Designing a minibinder against a Trichuris prefoldin subunit

The starting design is a 64-residue minibinder that lays its fourth strand alongside a strand of its target, a prefoldin subunit from Trichuris, and rests its helix against a target helix. All structures and binding changes described here are computed predictions, not laboratory observations.

Target sequence: MPIFRLNAMGTNAEEELKKSFQHLQAQRLQTQQSVQQANALIQAQEKKLKKLSIIRSEVLCPIPKSNLFLGIGRMYIHTNEKEICRVLDDATELATNTLELLKTEKAAIEENFKKAEDSVREKIRLIKETSAS

Starting design: MIEIAKSEYIRIYAAFGDDGSLSSLSFELFDEDGNLEFLIIAEGRFSEKEYRKILRVAEKLVED

Modelled complex:
Amino acid sequence: MPIFRLNAMGTNAEEELKKSFQHLQAQRLQTQQSVQQANALIQAQEKKLKKLSIIRSEVLCPIPKSNLFLGIGRMYIHTNEKEICRVLDDATELATNTLELLKTEKAAIEENFKKAEDSVREKIRLIKETSAS
Amino acid sequence: MIEIAKSEYIRIYAAFGDDGSLSSLSFELFDEDGNLEFLIIAEGRFSEKEYRKILRVAEKLVED
């Protein structure tokens, strides 16, 4: 009977689209979780950068410069303001590079989901065009 | 030693001499895993004006 073939083709196309939406919905939830995690890590790096900037610009200015020490592990090294600034600048560069990497990773996560959404929209458009014919 | 500021990434301690004046500051900076990354110690005799400025900086660090 042609009716069974038409119903099976219509049911299969409807089931295939439903599975595509269910997969997209699962991808949306996973993307939301990944973006939330990336945002938390970005905020942590931004807070670290702000504190390093405050220490470098505001803390070192008001303190006497004659007896400065830098602790590395369990060792204390007599040092000067120039060396402390170098260490703070190195920490700032590392945090800045980490922040840029996190922002790039977040953008890639968002783009991958956008591509998945666009793929499903294209499937809907093609199904509608086939049906209209 | 007295803790004058604490946040997730920075702790600041002050030590006072026998005359009650500020004699030492230490700054402990921590990484994302909570491990001490480096320590800065400043020793000397600090004026009340210098101490008040350091307290204002400590407030900025805690606000975040």

Binder residues Leu39, Ile41 and Glu43 form backbone hydrogen bonds with target Gly71, Phe69 and Asn67, while the binder's helix runs along the target from Lys50 to Ile63. Below, target residues are labelled as such, and all others are the binder's. Each trial modifies the running best, and its replacements are carried forward only where stated.

Trial 1. Is G44I likely to hurt the interaction with the target?

Result: Yes, predicted binding falls sharply. Gly44 lies in the loop after the fourth strand and has no lasting target contact, yet with isoleucine the binder cannot be placed reliably. The loop may need glycine's small size or backbone freedom.

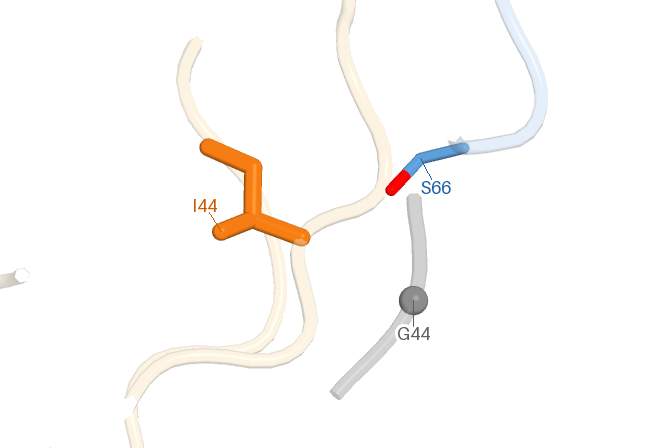
G44I near target Ser66, with the old residue in gray, the new in orange and the target's in blue. These views use one predicted model apiece and draw its polar contacts as dashes; the discussion ignores those that don't recur across predictions.

Trial 2. What does L39M do to binding?

Result: It enhances predicted binding and joins the running best. Like leucine, Met39 on the fourth strand bonds to the backbone of target Gly71 and lies against target Gly71 and Tyr76. These unchanged contacts do not explain the gain, though flexible methionine may fit more comfortably.

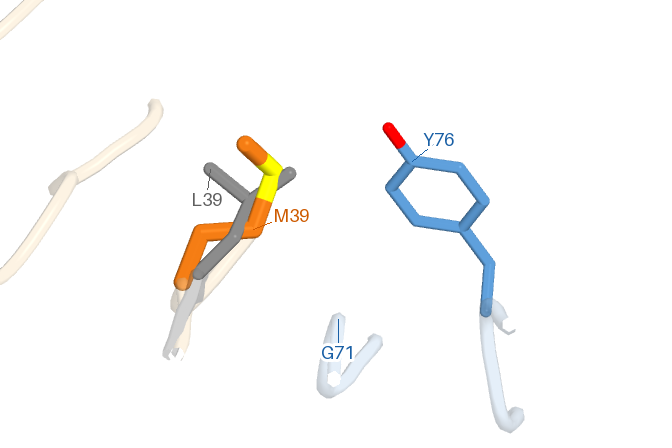
L39M beside target Gly71 and Tyr76.

Trial 3. Should F38W/E43Y/E50M bind worse than the running best?

Result: Yes, far worse in the prediction. On the fourth strand, Trp38 keeps target Val87 and Leu88 but loses target Ala91, and residues 39 to 41 each lose a contact. Tyr43 retains its backbone bond, and position 50 in the helix stays peripheral. Bulky tryptophan may unsettle the strand, but its effect is not isolated.

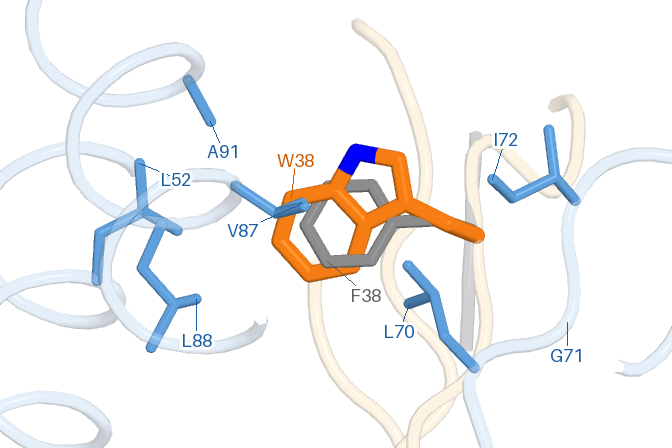
F38W among target residues including Val87, Leu88 and Ala91.

Trial 4. Should Y9Q/I10S/E63D go forward?

Result: No, it is predicted to undermine binding. Loop residue Tyr9 rested on target Ala44 and Lys48, which glutamine only grazes. In the second strand, Ser10 keeps target Lys51 but loses target Ile55. Position 63 makes no stable contact either way, so lost nonpolar packing is a plausible cause.

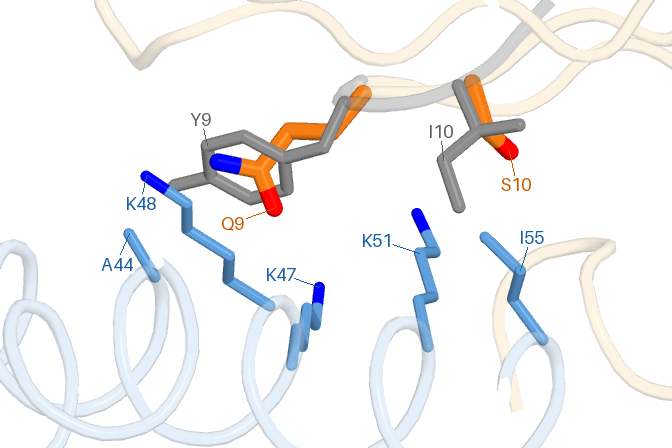
Y9Q and I10S near target Ala44, Lys48, Lys51 and Ile55.

Trial 5. Does E37Y leave binding unchanged?

Result: No, modelled binding goes down. Glu37 on the fourth strand forms a salt bridge with target Lys48. Neutral tyrosine gives that up and merely brushes target Ala91 and Leu94, apparently a poor exchange.

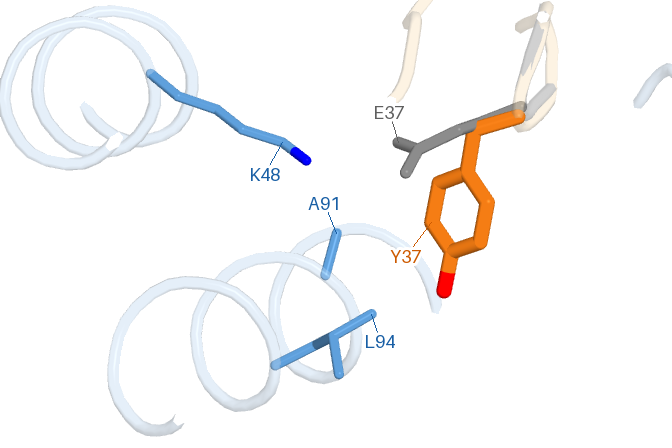
E37Y with target Lys48, Ala91 and Leu94.

Trial 6. Does I54E hurt or help?

Result: It hurts predicted binding badly. The binder's Ile54, in the helix, only skims target Pro62 in the running best, but glutamate leaves the binding position uncertain. A charge here may disturb the binder's own packing or suit the nonpolar target loop poorly.

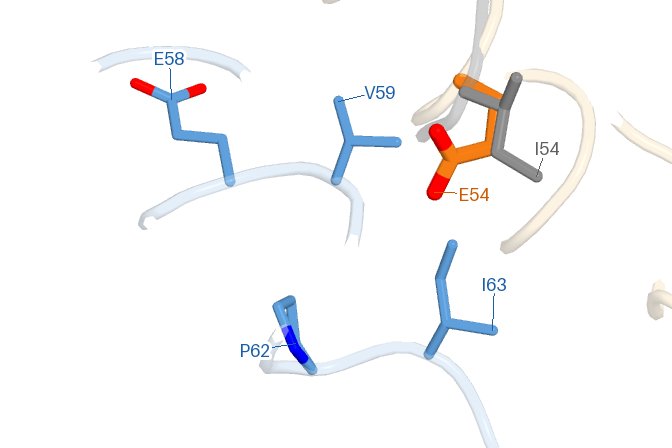
I54E near target Glu58, Val59, Pro62 and Ile63.

Trial 7. Is R45N likely to weaken the interaction?

Result: No, it is expected to stay about the same. Loop residue Arg45 has only a glancing contact with target Pro64, and losing it seems to cost little.

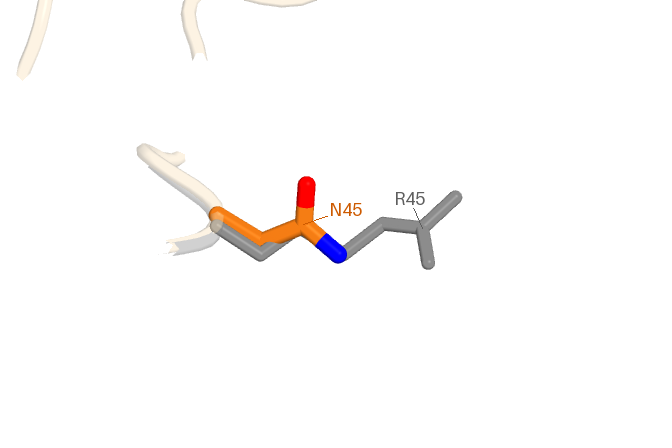
R45N, with no target residue close enough to draw.

Trial 8. What effect does I10W have on binding?

Result: It greatly impairs computed binding. Trp10 keeps target Lys51 and Ile55 and adds target Leu52, but Leu29 loses target Ile55 and Lys60 stops packing against target Glu58. The large ring may crowd its neighbours out of place.

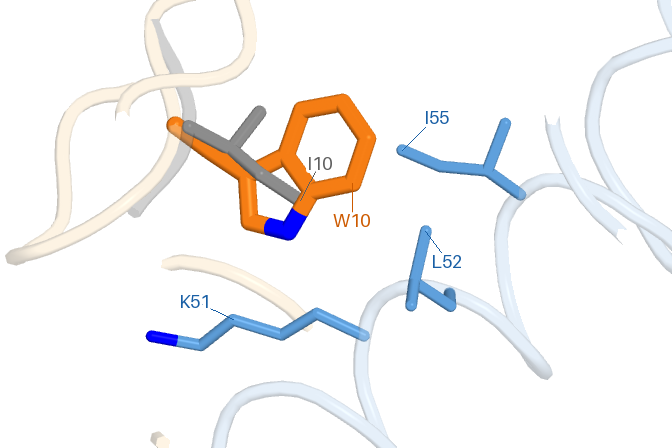
I10W against target Lys51, Leu52 and Ile55.

Trial 9. Would M39L/I40F/E50M bind less well than the running best?

Result: Yes, it is predicted to be worse. On the fourth strand, Phe40 keeps target Ile84 and trades target Leu88 for target Ile55 and Leu60. Met50 settles against target Pro62 and Ile63. Because M39L undoes an earlier gain, the decline cannot be pinned on either of these.

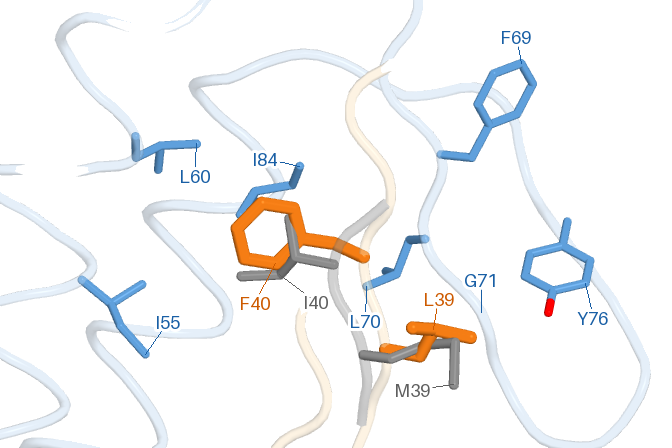
I40F and M39L near target Ile55, Leu60, Gly71, Tyr76 and Ile84.

Trial 10. Is A42L worth carrying forward?

Result: Yes, it boosts predicted binding and enters the running best. Ala42 on the fourth strand hardly reaches the target, whereas leucine presses against target Val59 and Leu68. It probably fills a hydrophobic space between the target's helix and strand.

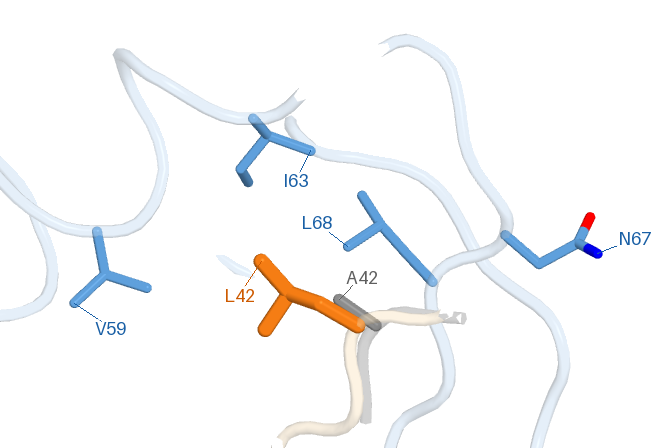
A42L with target Val59, Ile63, Asn67 and Leu68.

Trial 11. Does binding stay the same with I40A/F46T/K60E?

Result: No, predicted binding drops steeply, and no dependable bound arrangement emerges. Ile40 had nestled against target Ile84 and Leu88, loop residue Phe46 had grazed target Pro64, and helix residue Lys60 had paired with target Glu58. Smaller side chains and charge repulsion could both contribute.

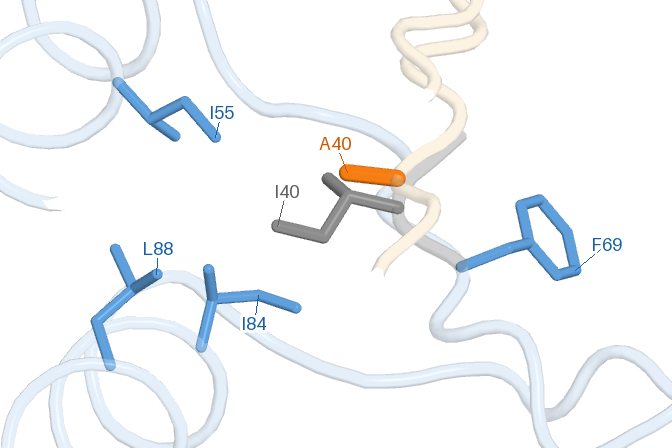
I40A near target Ile55, Phe69, Ile84 and Leu88.

Trial 12. Does D31E help or hurt?

Result: Neither, according to the prediction. This loop position keeps its negative charge, and neither side chain engages the target consistently.

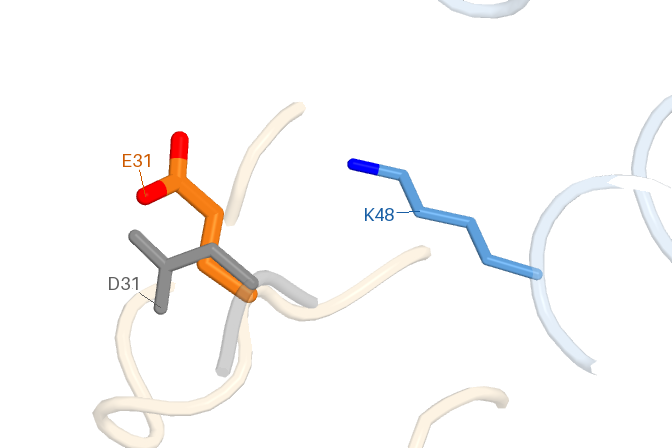
D31E near target Lys48.

Trial 13. Is V57G likely to harm the interaction?

Result: Yes, the predicted loss is large. Val57 in the helix leans on target Glu58, which glycine scarcely reaches. Ile40 also loses target Leu88, and Leu42 loses target Val59. Glycine removes packing surface and may loosen the helix.

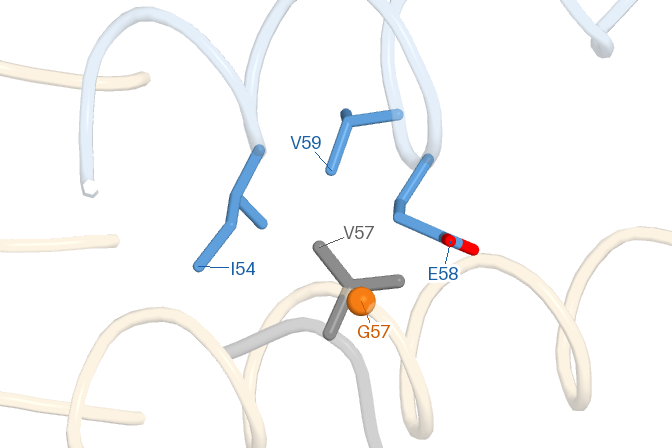
V57G opposite target Ile54, Glu58 and Val59.

Trial 14. How does L42H affect binding?

Result: It severely impairs modelled binding. His42 still meets target Val59 and Leu68 and even adds target Ile63. Burying a polar ring among these nonpolar side chains is probably costly, however well it reaches them.

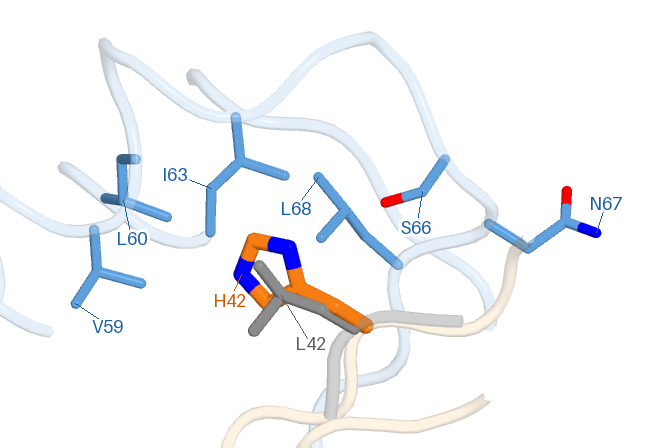
L42H among target residues including Val59, Ile63 and Leu68.

Trial 15. Should Y9D/L36F/K60R bind worse than the running best?

Result: No, it is predicted to bind better and becomes the running best. Asp9 gives up target Ala44 for a salt bridge with target Lys51. Loop residue Phe36 covers target Gly71, where leucine had no regular contact. Arg60 keeps the bridge to target Glu58 and shifts its packing to target Ile54. Ile10, Leu29 and Met39 each lose a contact while Phe27 gains one, and no single replacement can take the credit.

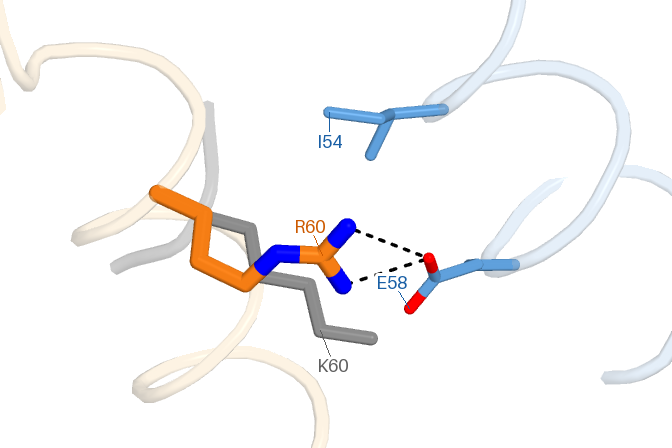
K60R beside target Ile54 and Glu58.

Trial 16. Should R45N be added to this running best?

Result: It is optional, since computed binding seems unaffected, and it is left out. Neither arginine nor asparagine now holds a target contact at this loop position.

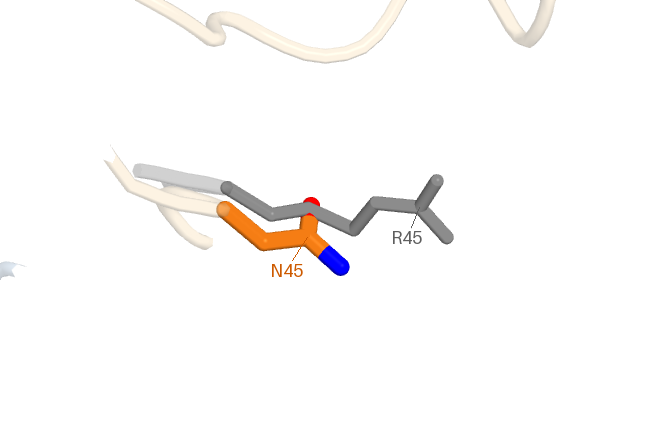
R45N, with no target residue near enough to show.

Trial 17. Does I2E/S21K/E59K leave binding unchanged?

Result: Yes, predicted binding is essentially level. These positions, in the first strand, a loop and the helix, have no persistent target contact before or after, which probably explains why their charges can change.

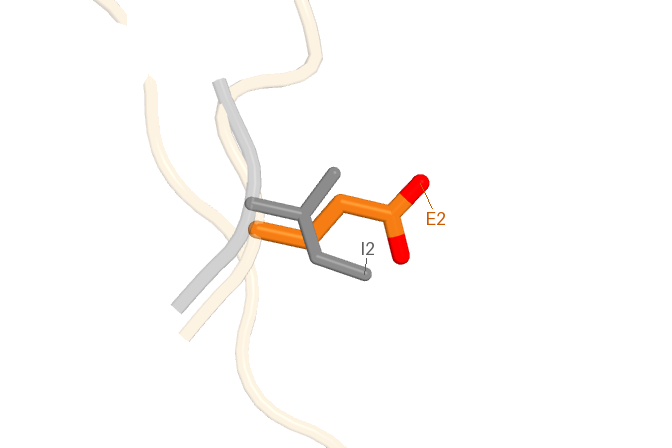
I2E, with no target residue within drawing range.

Trial 18. Does R45N/V57L/R60E hurt or help?

Result: Neither, as modelled. Asn45 stays off the interface, and Leu57 meets target Glu58 where valine met target Val59. Glu60 still lies against target Ile54 but loses the salt bridge to target Glu58. That bridge may be dispensable, or Leu57 may compensate.

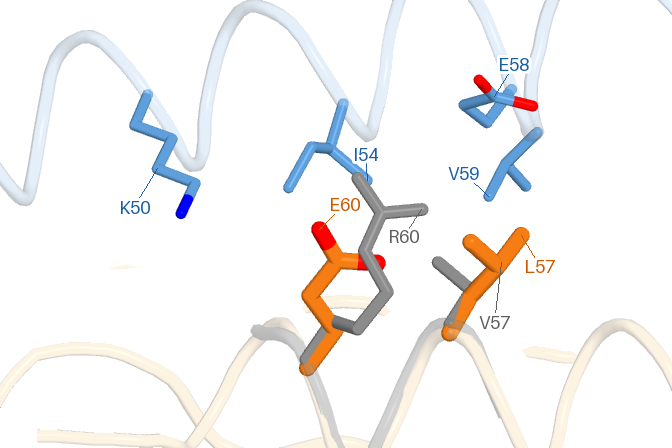
V57L and R60E with target Lys50, Ile54, Glu58 and Val59.

Trial 19. Is L29F likely to hurt the interaction?

Result: No, predicted binding stays about the same. On the third strand, Phe29 sits against target Leu52 and Ile55, which leucine only brushed, but the closer contact brings no clear benefit.

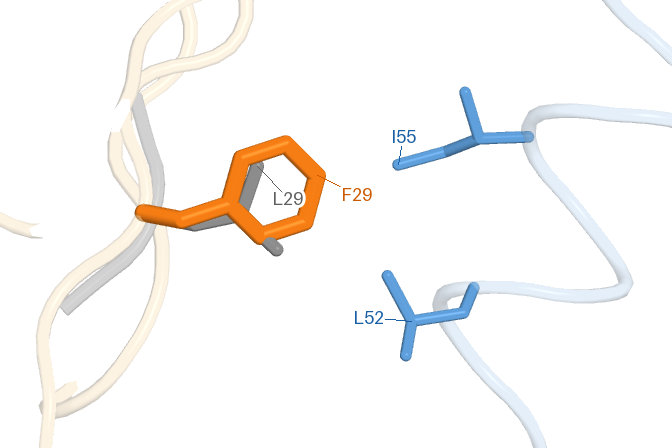
L29F beside target Leu52 and Ile55.

The overall best design comes from trial 15 and carries Y9D/L36F/L39M/A42L/K60R. It is predicted to bind far better than the start, with a confidently modelled interface.

Final design: MIEIAKSEDIRIYAAFGDDGSLSSLSFELFDEDGNFEFMIILEGRFSEKEYRKILRVAERLVED

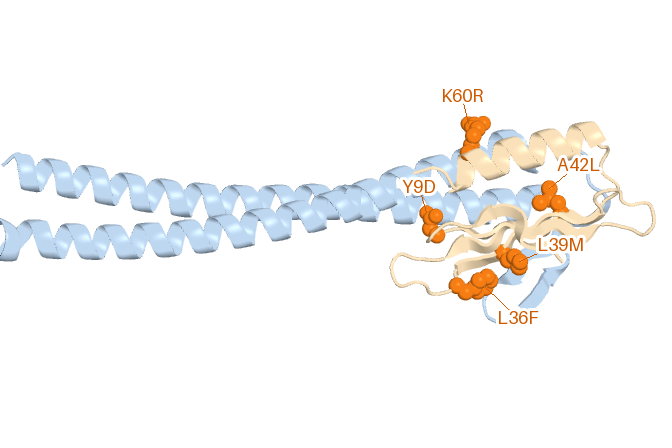
The final complex, with the target in pale blue, the binder in pale orange and side chains that differ from the start as orange spheres.

For this target, the predictions favor a binder strand whose backbone at positions 39, 41 and 43 pairs with the target between Ser66 and Gly71. Its side chains are largely hydrophobic: Phe38 and Ile40 face the target helix around Leu88, and Met39 and Ile41 face target Tyr76. The clearest preferences are methionine over leucine at 39, and leucine over alanine or histidine at 42.

Around that strand, the predictions favor an acidic residue at 37 for target Lys48, glycine at 44, and medium-sized nonpolar side chains at 10, 54 and 57. Asp9, Phe36 and Arg60 are supported only as a group, while positions such as 31 and 45 tolerate the replacements tried. The predictions argue against tryptophan at 10, isoleucine at 44, glutamate at 54 and glycine at 57, and less certainly against enlarging Phe38 or shrinking Ile40. Extra contacts appear to help only when a side chain's size and polarity suit the site.